# Changing a nanobody against an anti-sigma factor antagonist

The target is an anti-sigma factor antagonist from the Terrabacteria group, possibly a single domain of it.

Target sequence: MEVIQSIVQNVNVVRLAGDLDGNTAPGVQAQIMTLTSPNVKMILDMSGVSFMSSAGLRMLLVMYRTIMSQSGKVVLVGLSEDIRDTMLMTGFLDFFTYLETLDDGLKTFSL

Starting nanobody, numbered sequentially along the chain: QVQLQESGGGLVQAGGSLRLSCKASGIILSDNVPTWYRQAPGKERELVALILIDGLGETVDSVKGRFTISRDNVQNTVYLEMNNLKPEDTAVYYCNAYNIAIKTLYWGQGTQVTVSS

Structure prediction before any mutation:
């Protein structure tokens, strides 16, 4: 599991590559928490994630809570169809804005 | 045979409280992600709350601070505590459960909640 952070147009872009499971999710959570701040703009790019367990869902929920509690905004991009279906069936898509591409995600923060 | 049985619905005045229960049989709720949905007349079904396998729960913004989701794995039951109820909370409330490993979704029959002004 790799976590690659960059700043694009004042948006924190966090790209995940690898499996998001019980072994990897705690480390990803810890890294994302160092990037949160009041009014943070974040894109979580999941295009490199092919598998996500319930531990991955937990990480997403904790991230959502932290960012929302600080009046921030997080957008998900690049969800595989399997992950998107899991998030749909568990109700998680109701908490997130999700889009196909990083460019689409950046547009939500523009203007 | 898998069954999700909702109970605890009814008629209540605005500002009142209700506790919904969803008891499962034929599945182990601790292996699933339970959720509460609701559907008001003429509206689409909408999420109310979810709770993860480890017991971490979350509610949608429209009910945040008023509703709490919880689970009791010994009783194989998930709960929705509803406080400070409003007429706009009037709906049929459905429990469901999704097993991520086998990609299977289970639905309950629903319980009516009616909040009078």
């Amino acid at each position: 599991m790799e976590v690659i952070q960059s700043i694009v147009q004042n948006v924190n872009v966090v790209r995940l590559a690898g499996d998001l499971d019980g072994n990897t999710a705690p480390g990803v959570q810890a890294q994302i928490m160092t990037l949160t701040s009041p009014n943070v703009k974040m894109i979580l790019d999941m295009s490199g994630v092919s598998f996500m367990s319930s531990a991955g869902l937990r990480m997403l929920l904790v991230m959502y809570r932290t960012i929302m509690s600080q009046s921030g905004k997080v957008v998900l991009v690049g969800l595989s169809e399997d992950i998107r279906d899991t998030m749909l069936m568990t109700g998680f898509l109701d908490f997130f804005t999700y889009l196909e591409t990083l460019d689409d995600g950046l547009k939500t923060f523009s203007l | 045979q898998v069954q999700l049985q909702e109970s605890g619905g009814g008629l209540v005045q605005a500002g009142g409280s209700l506790r919904l229960s969803c008891k499962a049989s034929g599945i182990i709720l601790s292996d699933n992600v339970p959720t509460w949905y609701r559907q008001a007349p003429g509206k689409e079904r909408e999420l109310v709350a979810l709770i993860l396998i480890d017991g971490l729960g979350e509610t949608v913004d429209s009910v945040k601070g008023r509703f709490t989701i919880s689970r009791d794995n010994v009783q194989n039951t998930v709960y929705l505590e509803m406080n400070n109820l409003k007429p706009e909370d009037t709906a049929v409330y459905y429990c469901n459960a999704y097993n991520i490993a086998i990609k299977t979704l289970y639905w309950g029959q629903g319980t009516q909640v009616t909040v009078s002004s």

All structures and binding effects here are inferred by computation, not observed in experiments.

## Mutant 1: G57L and I100R

In the starting design, our baseline, Gly57 in CDR2 hydrogen-bonds through its backbone to the target's Arg65. Ile100 in CDR3 rests on the target's Ser54 and Thr86.

The mutant is predicted to bind much worse and is dropped. No reliable complex emerges, so the cause is uncertain. A long, charged arginine may not fit at 100, or leucine may restrict the backbone at 57.

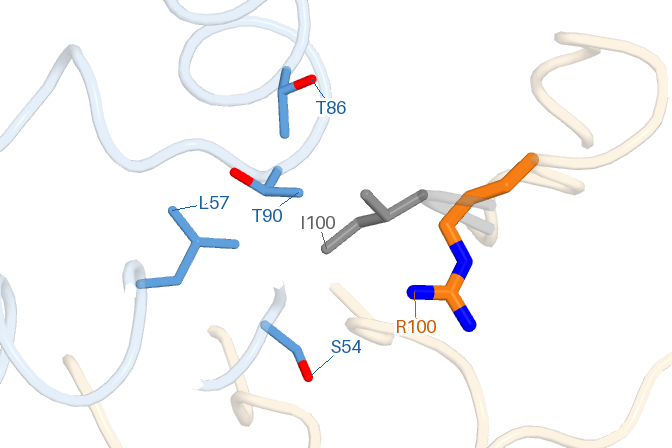
I100R (old side chain gray, new orange) overlaid on the baseline pose, with target residues Ser54, Leu57, Thr86 and Thr90 in blue. Only one of the repeated predictions is pictured each time, with dashes for its possible hydrogen bonds; a bond that most other predictions lack is treated as absent in the text.

## Mutant 2: L52P and I53P

Leu52 in CDR2 sits against the target's Leu57, Arg58, Leu61 and Phe92, while neighboring Ile53 only grazes the target's Ser54.

This pair is predicted to bind worse, so the baseline stays. Pro53 settles on Ser54, but Pro52 hardly reaches Leu61 and Phe92, and the binder's Leu56 loses its contacts. Consecutive prolines probably bend the loop away from a hydrophobic patch.

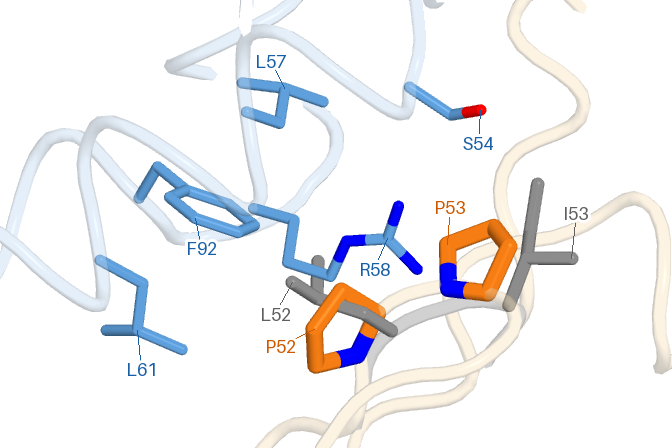
L52P and I53P beside the target's Ser54, Leu57, Arg58, Leu61 and Phe92.

## Mutant 3: D54F and E58M

Both changes remove acids from CDR2. Asp54 forms a salt bridge with the target's Arg58. Glu58 forms one with the target's Arg65 and lies across Leu61, Tyr64 and Phe95.

The mutant is predicted to bind far worse and is discarded, with no dependable pose to inspect. Giving up both salt bridges may cost too much, or phenylalanine may be too bulky at 54.

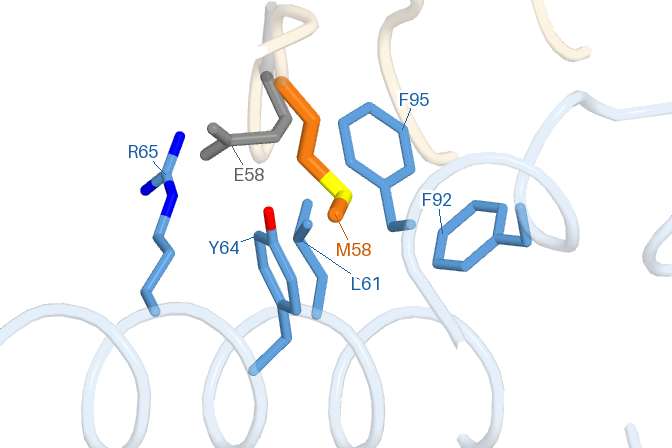
E58M overlaid on the baseline pose, near the target's Leu61, Tyr64, Arg65 and Phe95.

## Mutant 4: G57S, E58L and K103R

The binder's Gly57 and Glu58 both engage the target's Arg65, and Glu58 also covers Leu61, Tyr64 and Phe95. In CDR3, Lys103 pairs with the target's Asp82.

Together, these changes are predicted to bind much better, giving a new baseline. Leu58 trades the salt bridge for packing against the target's Leu61, Tyr64, Arg65, Phe92 and Phe95. Arg103 keeps its salt bridge and adds close contact with Asp82, while Ser57 only brushes the target. The binder's Thr35 also gains a hydrogen bond to the backbone of the target's Thr90.

Leucine plausibly suits this largely hydrophobic patch better than a charge does, though no single change can take the credit.

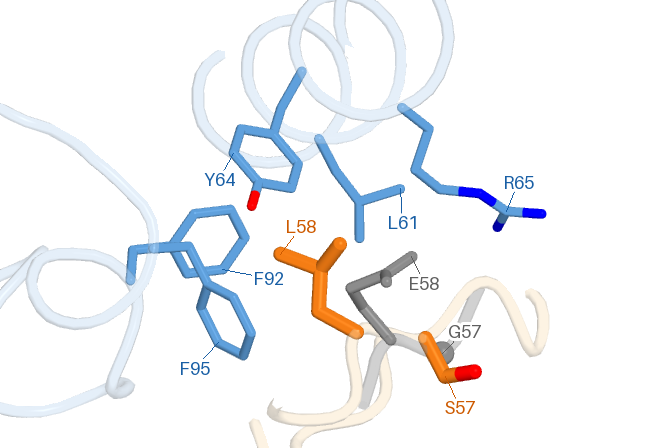
E58L and G57S with the target's Leu61, Tyr64, Arg65, Phe92 and Phe95.

## Mutant 5: I53D and I100V

Ile53 has no lasting contact with the target in this baseline. Ile100 touches the target's Ser54, Leu57 and Thr86.

The result is predicted to bind better and becomes the baseline. Val100 now lies against the target's Ser53 and Thr86, and Asp53 still has no steady partner. The contacts do not explain the gain, although the smaller valine may fit more easily.

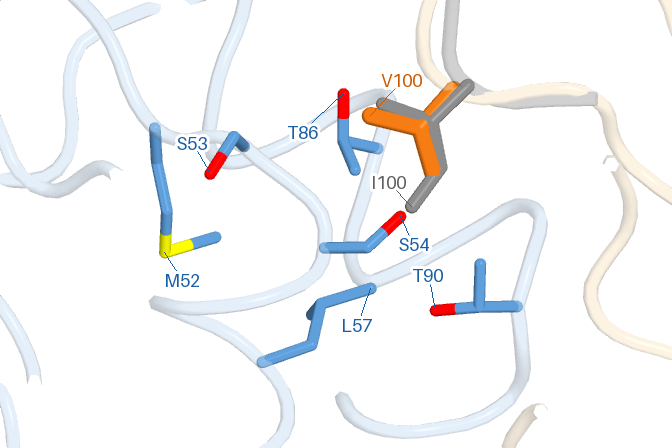
I100V near the target's Ser53, Ser54, Leu57 and Thr86.

## Mutant 6: L50R and L56N

In CDR2, Leu50 nestles against the target's Gly91, Phe92 and Phe95, and Leu56 leans on the target's Arg58 and Leu61.

This mutant is predicted to bind far worse and is not kept. It cannot be placed reliably on the target. Arg50 is the likelier cause, since it would bury a charge against aromatic rings.

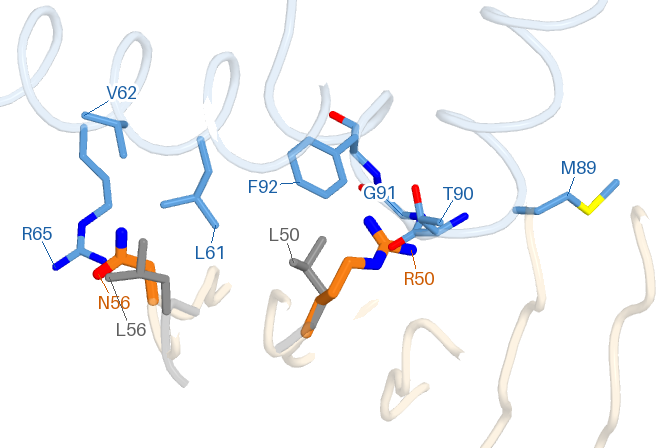
L50R and L56N overlaid on the baseline pose, near the target's Leu61, Arg65, Gly91 and Phe92.

## Mutant 7: L50Q and D54T

Leu50, which covers the target's Gly91, Phe92 and Phe95, becomes glutamine. Asp54, salt-bridged to the target's Arg58, becomes threonine.

The baseline holds, as this pair is predicted to bind much worse and yields no trustworthy pose. Even an uncharged polar group may be unwelcome at 50, though removing the acid at 54 could contribute.

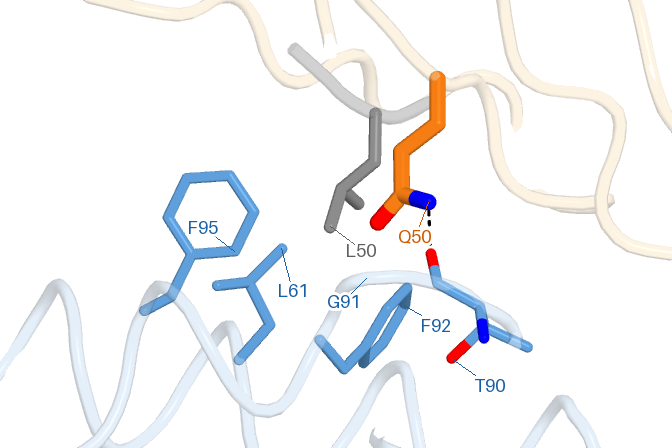
L50Q beside the target's Gly91, Phe92 and Phe95.

## Mutant 8: V33E, L50E and L58Y

Val33 in CDR1 touches the target's Thr90. Leu50 contacts the target's Gly91, Phe92 and Phe95, and Leu58 spans its Leu61, Tyr64, Arg65 and Phe95.

The triple mutant is predicted to bind far worse and is set aside. Its pose is unresolved, but putting acids where nonpolar side chains were packed is probably costly, and tyrosine may add crowding.

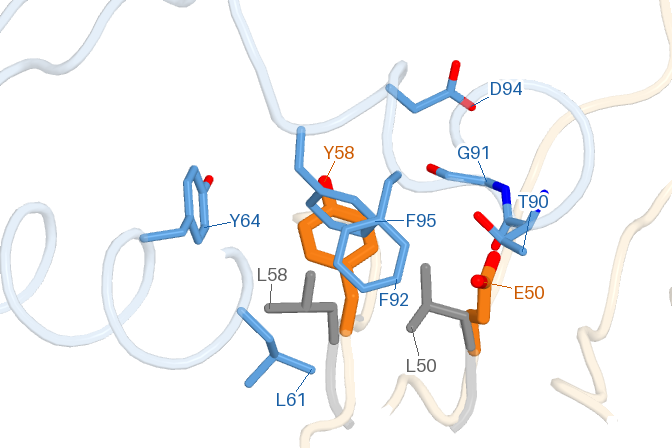
L58Y and L50E overlaid on the baseline pose, near the target's Leu61, Tyr64, Phe92 and Phe95.

## Mutant 9: L52V and L56V

Both CDR2 leucines touch the target's Arg58 and Leu61, and Leu52 also reaches Phe92.

This version is predicted to bind about as well, and the baseline is unchanged. The valines keep the same partners. The binder's Asp54 loses its salt bridge, while its Gly55 gains a backbone hydrogen bond to the target's Arg65. A smaller aliphatic side chain seems sufficient at both positions.

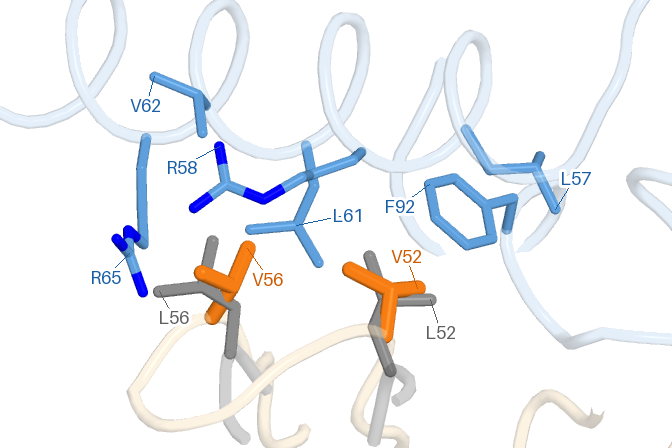
L52V and L56V with the target's Arg58, Leu61 and Phe92.

## Mutant 10: L50I, L58Y and L105I

Leu50 and Leu58 share the target's Phe95, with Leu50 also on Gly91 and Phe92, and Leu58 on Leu61, Tyr64 and Arg65. Leu105 in CDR3 just skims the target's Met89.

Although all three side chains remain largely hydrophobic, the mutant is predicted to bind much worse and is dropped. Ile50 keeps its partners and Ile105 meets Met89, but Tyr58 loses Arg65. The binder's Leu52 and Val60 also slip off the target's Phe92 and Phe95, respectively. Shape probably matters here, as a larger ring or different branching could displace neighbors.

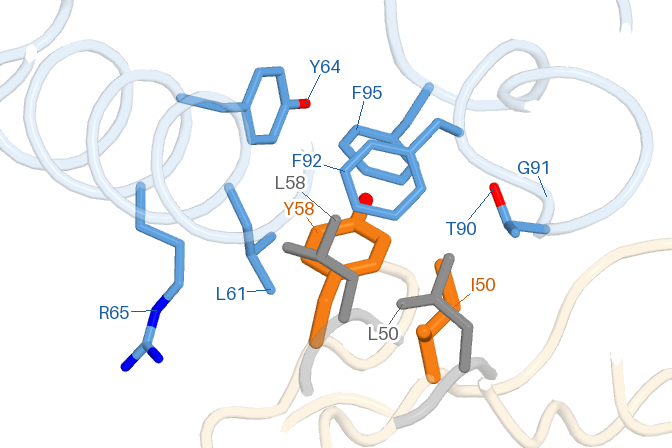
L58Y and L50I against the target's Leu61, Tyr64, Arg65, Phe92 and Phe95.

## Mutant 11: L52Y and L105I

Leu52 fits among the target's Arg58, Leu61 and Phe92, whereas Leu105 makes only glancing contact with the target's Met89.

The pair is predicted to bind far worse and goes no further. No convincing complex forms. Tyrosine may be too large for a site that accepts leucine or valine, though L105I is not cleared.

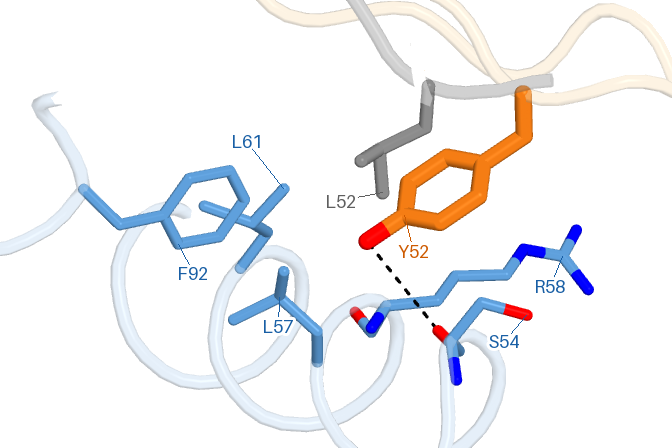
L52Y near the target's Leu57, Arg58, Leu61 and Phe92.

## Mutant 12: V100D and R103G

In CDR3, Val100 rests on the target's Ser53 and Thr86, and Arg103 holds the target's Asp82 in a salt bridge.

This mutant is also predicted to bind much worse, leaving the baseline in place. Asp100 hydrogen-bonds to the target's Ser54, Gly103 has no steady contact, and the nanobody shifts. Its Tyr37 and Leu47 find new contacts, but Val33 leaves the target's Thr90, Leu47 leaves Asp94 and Leu50 leaves Gly91. The new bonds apparently cannot repay the lost salt bridge and disturbed packing.

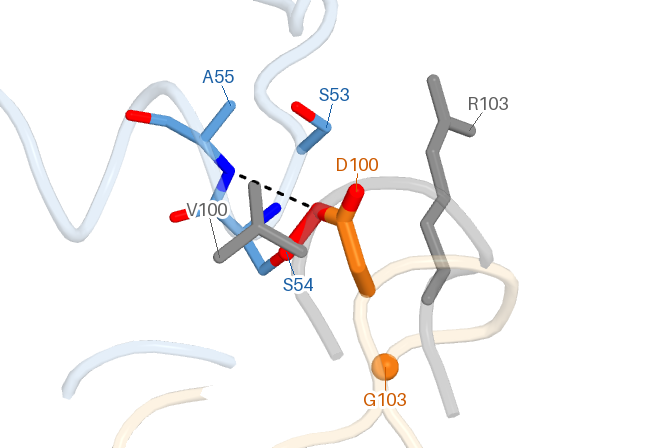
V100D and R103G, with the old binder overlaid on the new pose, near the target's Ser53, Ser54 and Ala55.

## Mutant 13: L52E and R103K

Leu52 contacts the target's Arg58, Leu61 and Phe92. Arg103, which lies against the target's Asp82 and pairs with it, returns to lysine.

The combination is predicted to bind far worse and is discarded. Glu52 loses Leu61 and forms no salt bridge with Arg58. Lys103 keeps its bridge but packs less closely. An unpaired charge beside Phe92 is the more likely problem.

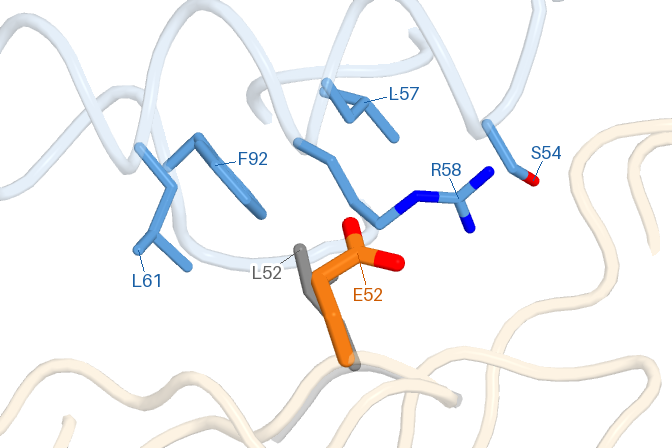
L52E among the target's Leu57, Arg58, Leu61 and Phe92.

## Mutant 14: L58Q and N96Y

Leu58 covers the target's Leu61, Tyr64, Arg65 and Phe95. Asn96 in CDR3 scarcely reaches the target's Met89.

The mutant is predicted to bind about the same and is not adopted. Gln58 keeps Leu61, Tyr64 and Phe95 and hydrogen-bonds to Arg65. Tyr96 lies against Met89 and bonds to its backbone. Glutamine may be long enough to pack while offering its polar tip to the arginine, or Tyr96 may be masking a loss.

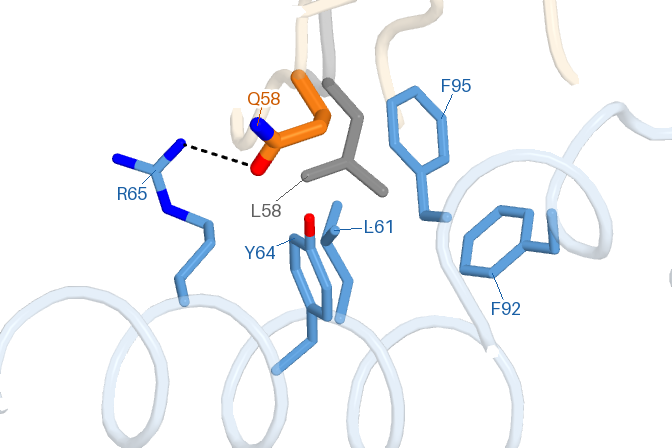
L58Q with the target's Leu61, Tyr64, Arg65 and Phe95.

## Mutant 15: L58D and Y98T

Leu58 again starts on the target's Leu61, Tyr64, Arg65 and Phe95. Tyr98 in CDR3 stretches over the target's Thr86, Met89 and Thr90.

These changes are predicted to bind much worse and are left behind. Asp58 retains only Phe95. Thr98 bonds to the backbone of Met89 but loses Thr86, and the binder's Leu50 and Val60 also shed contacts. Both replacements seem too short to cover their sites, and aspartate adds an unpaired charge.

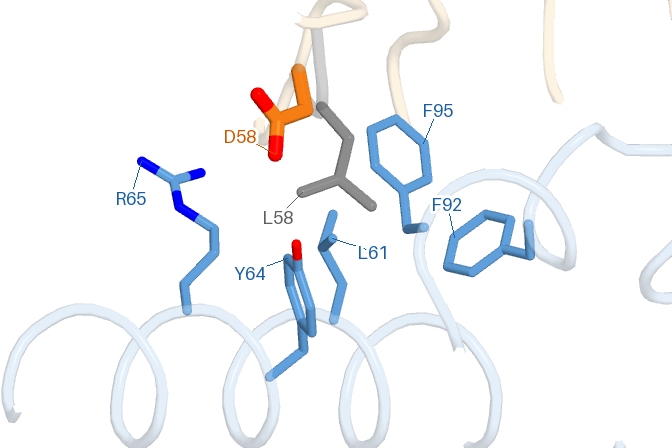
L58D near the target's Leu61, Tyr64, Arg65 and Phe95.

## Mutant 16: V33N and Y98M

The binder's Val33 and Tyr98 meet at the target's Thr90, with Tyr98 extending over Thr86 and Met89.

The pair is predicted to bind far worse, so the baseline stands. The model finds no credible pose. A polar asparagine and a flexible methionine may both be poor substitutes for the firm packing around Thr90.

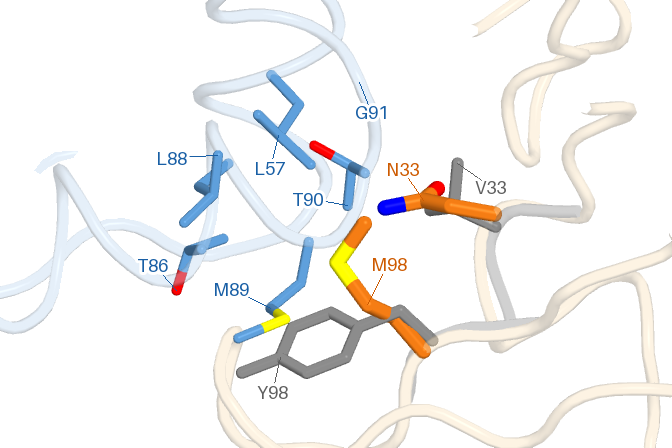
Y98M and V33N overlaid on the baseline pose, near the target's Thr86, Met89 and Thr90.

## Mutant 17: P34T and L56G

Pro34 in CDR1 has no regular contact with the target. Leu56 leans on the target's Arg58 and Leu61.

This mutant is predicted to bind better and takes over as the baseline. Thr34 stays out of contact, and Gly56 merely brushes Leu61. The binder's Asp53 now hydrogen-bonds to the target's Ser54, which Val100 also reaches, while Asp54 loses its salt bridge. Both changes could free the backbone and let the loops settle, but that is an inference.

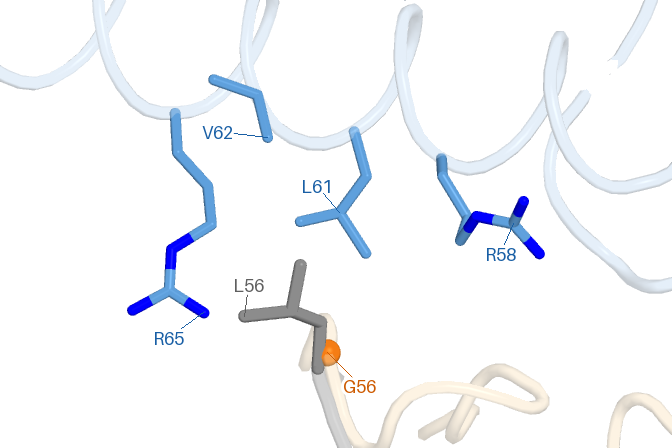
L56G beside the target's Arg58, Leu61 and Arg65.

## Mutant 18: S57I and L58V

In this baseline, Ser57 hydrogen-bonds through its backbone to the target's Arg65. Leu58 touches the target's Leu61, Tyr64, Arg65, Phe92 and Phe95.

The mutant is predicted to bind much worse and is dropped. Ile57 loses the hydrogen bond, and Val58 reaches only Leu61 and Phe95. The binder's Asp54 regains its salt bridge, but its Leu47, Leu50 and Leu52 all lose contacts. Valine is probably too short here, and bulk at 57 may distort the loop.

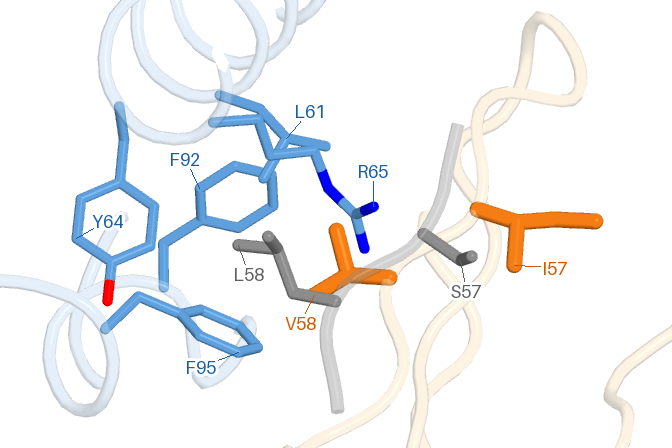
L58V and S57I with the target's Leu61, Tyr64, Arg65, Phe92 and Phe95.

## Mutant 19: L52H, D53G and Y98D

Leu52 sits against the target's Leu57, Arg58, Leu61 and Phe92. Asp53 bonds to the target's Ser54 and forms a salt bridge with Arg58. Tyr98 covers the target's Thr86, Met89 and Thr90.

The three changes are predicted to bind far worse and are not kept. With no reliable pose, the blame cannot be divided, but the mutant puts polar groups at two packing sites and removes Asp53's bonds.

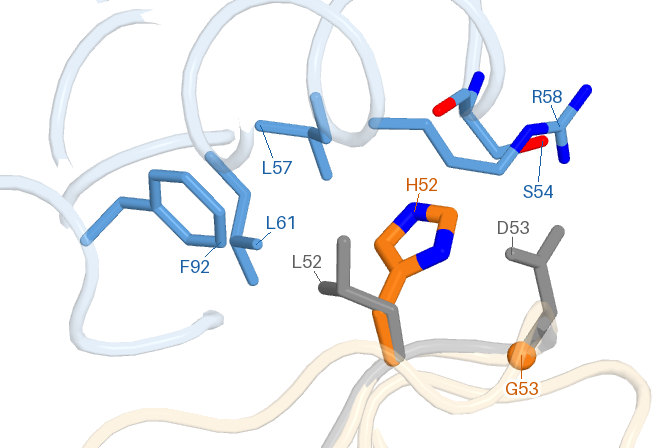
L52H and D53G overlaid on the baseline pose, near the target's Ser54, Leu57, Arg58, Leu61 and Phe92.

## The resulting design

The best design is mutant 17, which carries P34T, I53D, L56G, G57S, E58L, I100V and K103R. It is predicted to bind far better than the starting nanobody, and its interface is modelled with confidence.

Final sequence: QVQLQESGGGLVQAGGSLRLSCKASGIILSDNVTTWYRQAPGKERELVALILDDGGSLTVDSVKGRFTISRDNVQNTVYLEMNNLKPEDTAVYYCNAYNVAIRTLYWGQGTQVTVSS

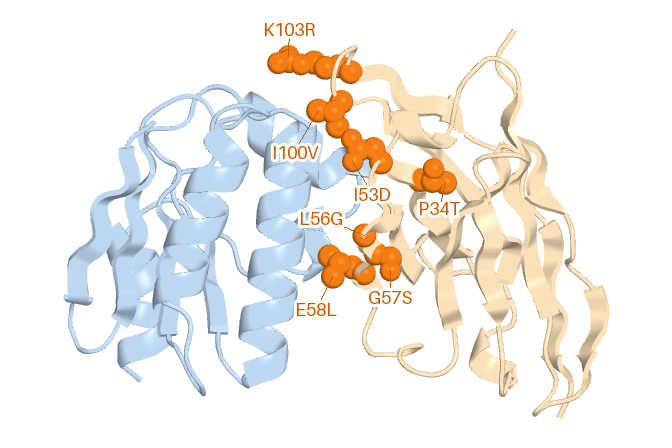
The final complex, with the target in pale blue, the binder in pale orange and side chains that differ from the start as orange spheres.

## What this target wants

The predictions favor close aliphatic packing on the target's Leu61, Tyr64, Phe92 and Phe95. The binder supplies it through Leu50, Leu52 and Leu58, helped by framework Leu47 and Val60. Position 50 does best with leucine, and 52 with leucine or valine. Position 58 needs reach without bulk, which leucine and perhaps glutamine provide.

Around the target's Thr86, Met89 and Thr90, the predictions favor keeping the binder's Val33 and Tyr98, a compact valine at 100 and Thr35's bond to the target backbone. At the edges, they favor Arg103 opposite the target's Asp82, an acid at 53 or 54 near the target's Arg58, and a small residue at 57 whose backbone can meet the target's Arg65. Position 56 can do without a side chain.

The changes to avoid are polar or charged groups at 33, 50 and 52, rings at 52 and 58, short side chains at 58, charges at 100 and loss of the tyrosine at 98. Every change was tested alongside others, so these are patterns across the predictions rather than isolated effects.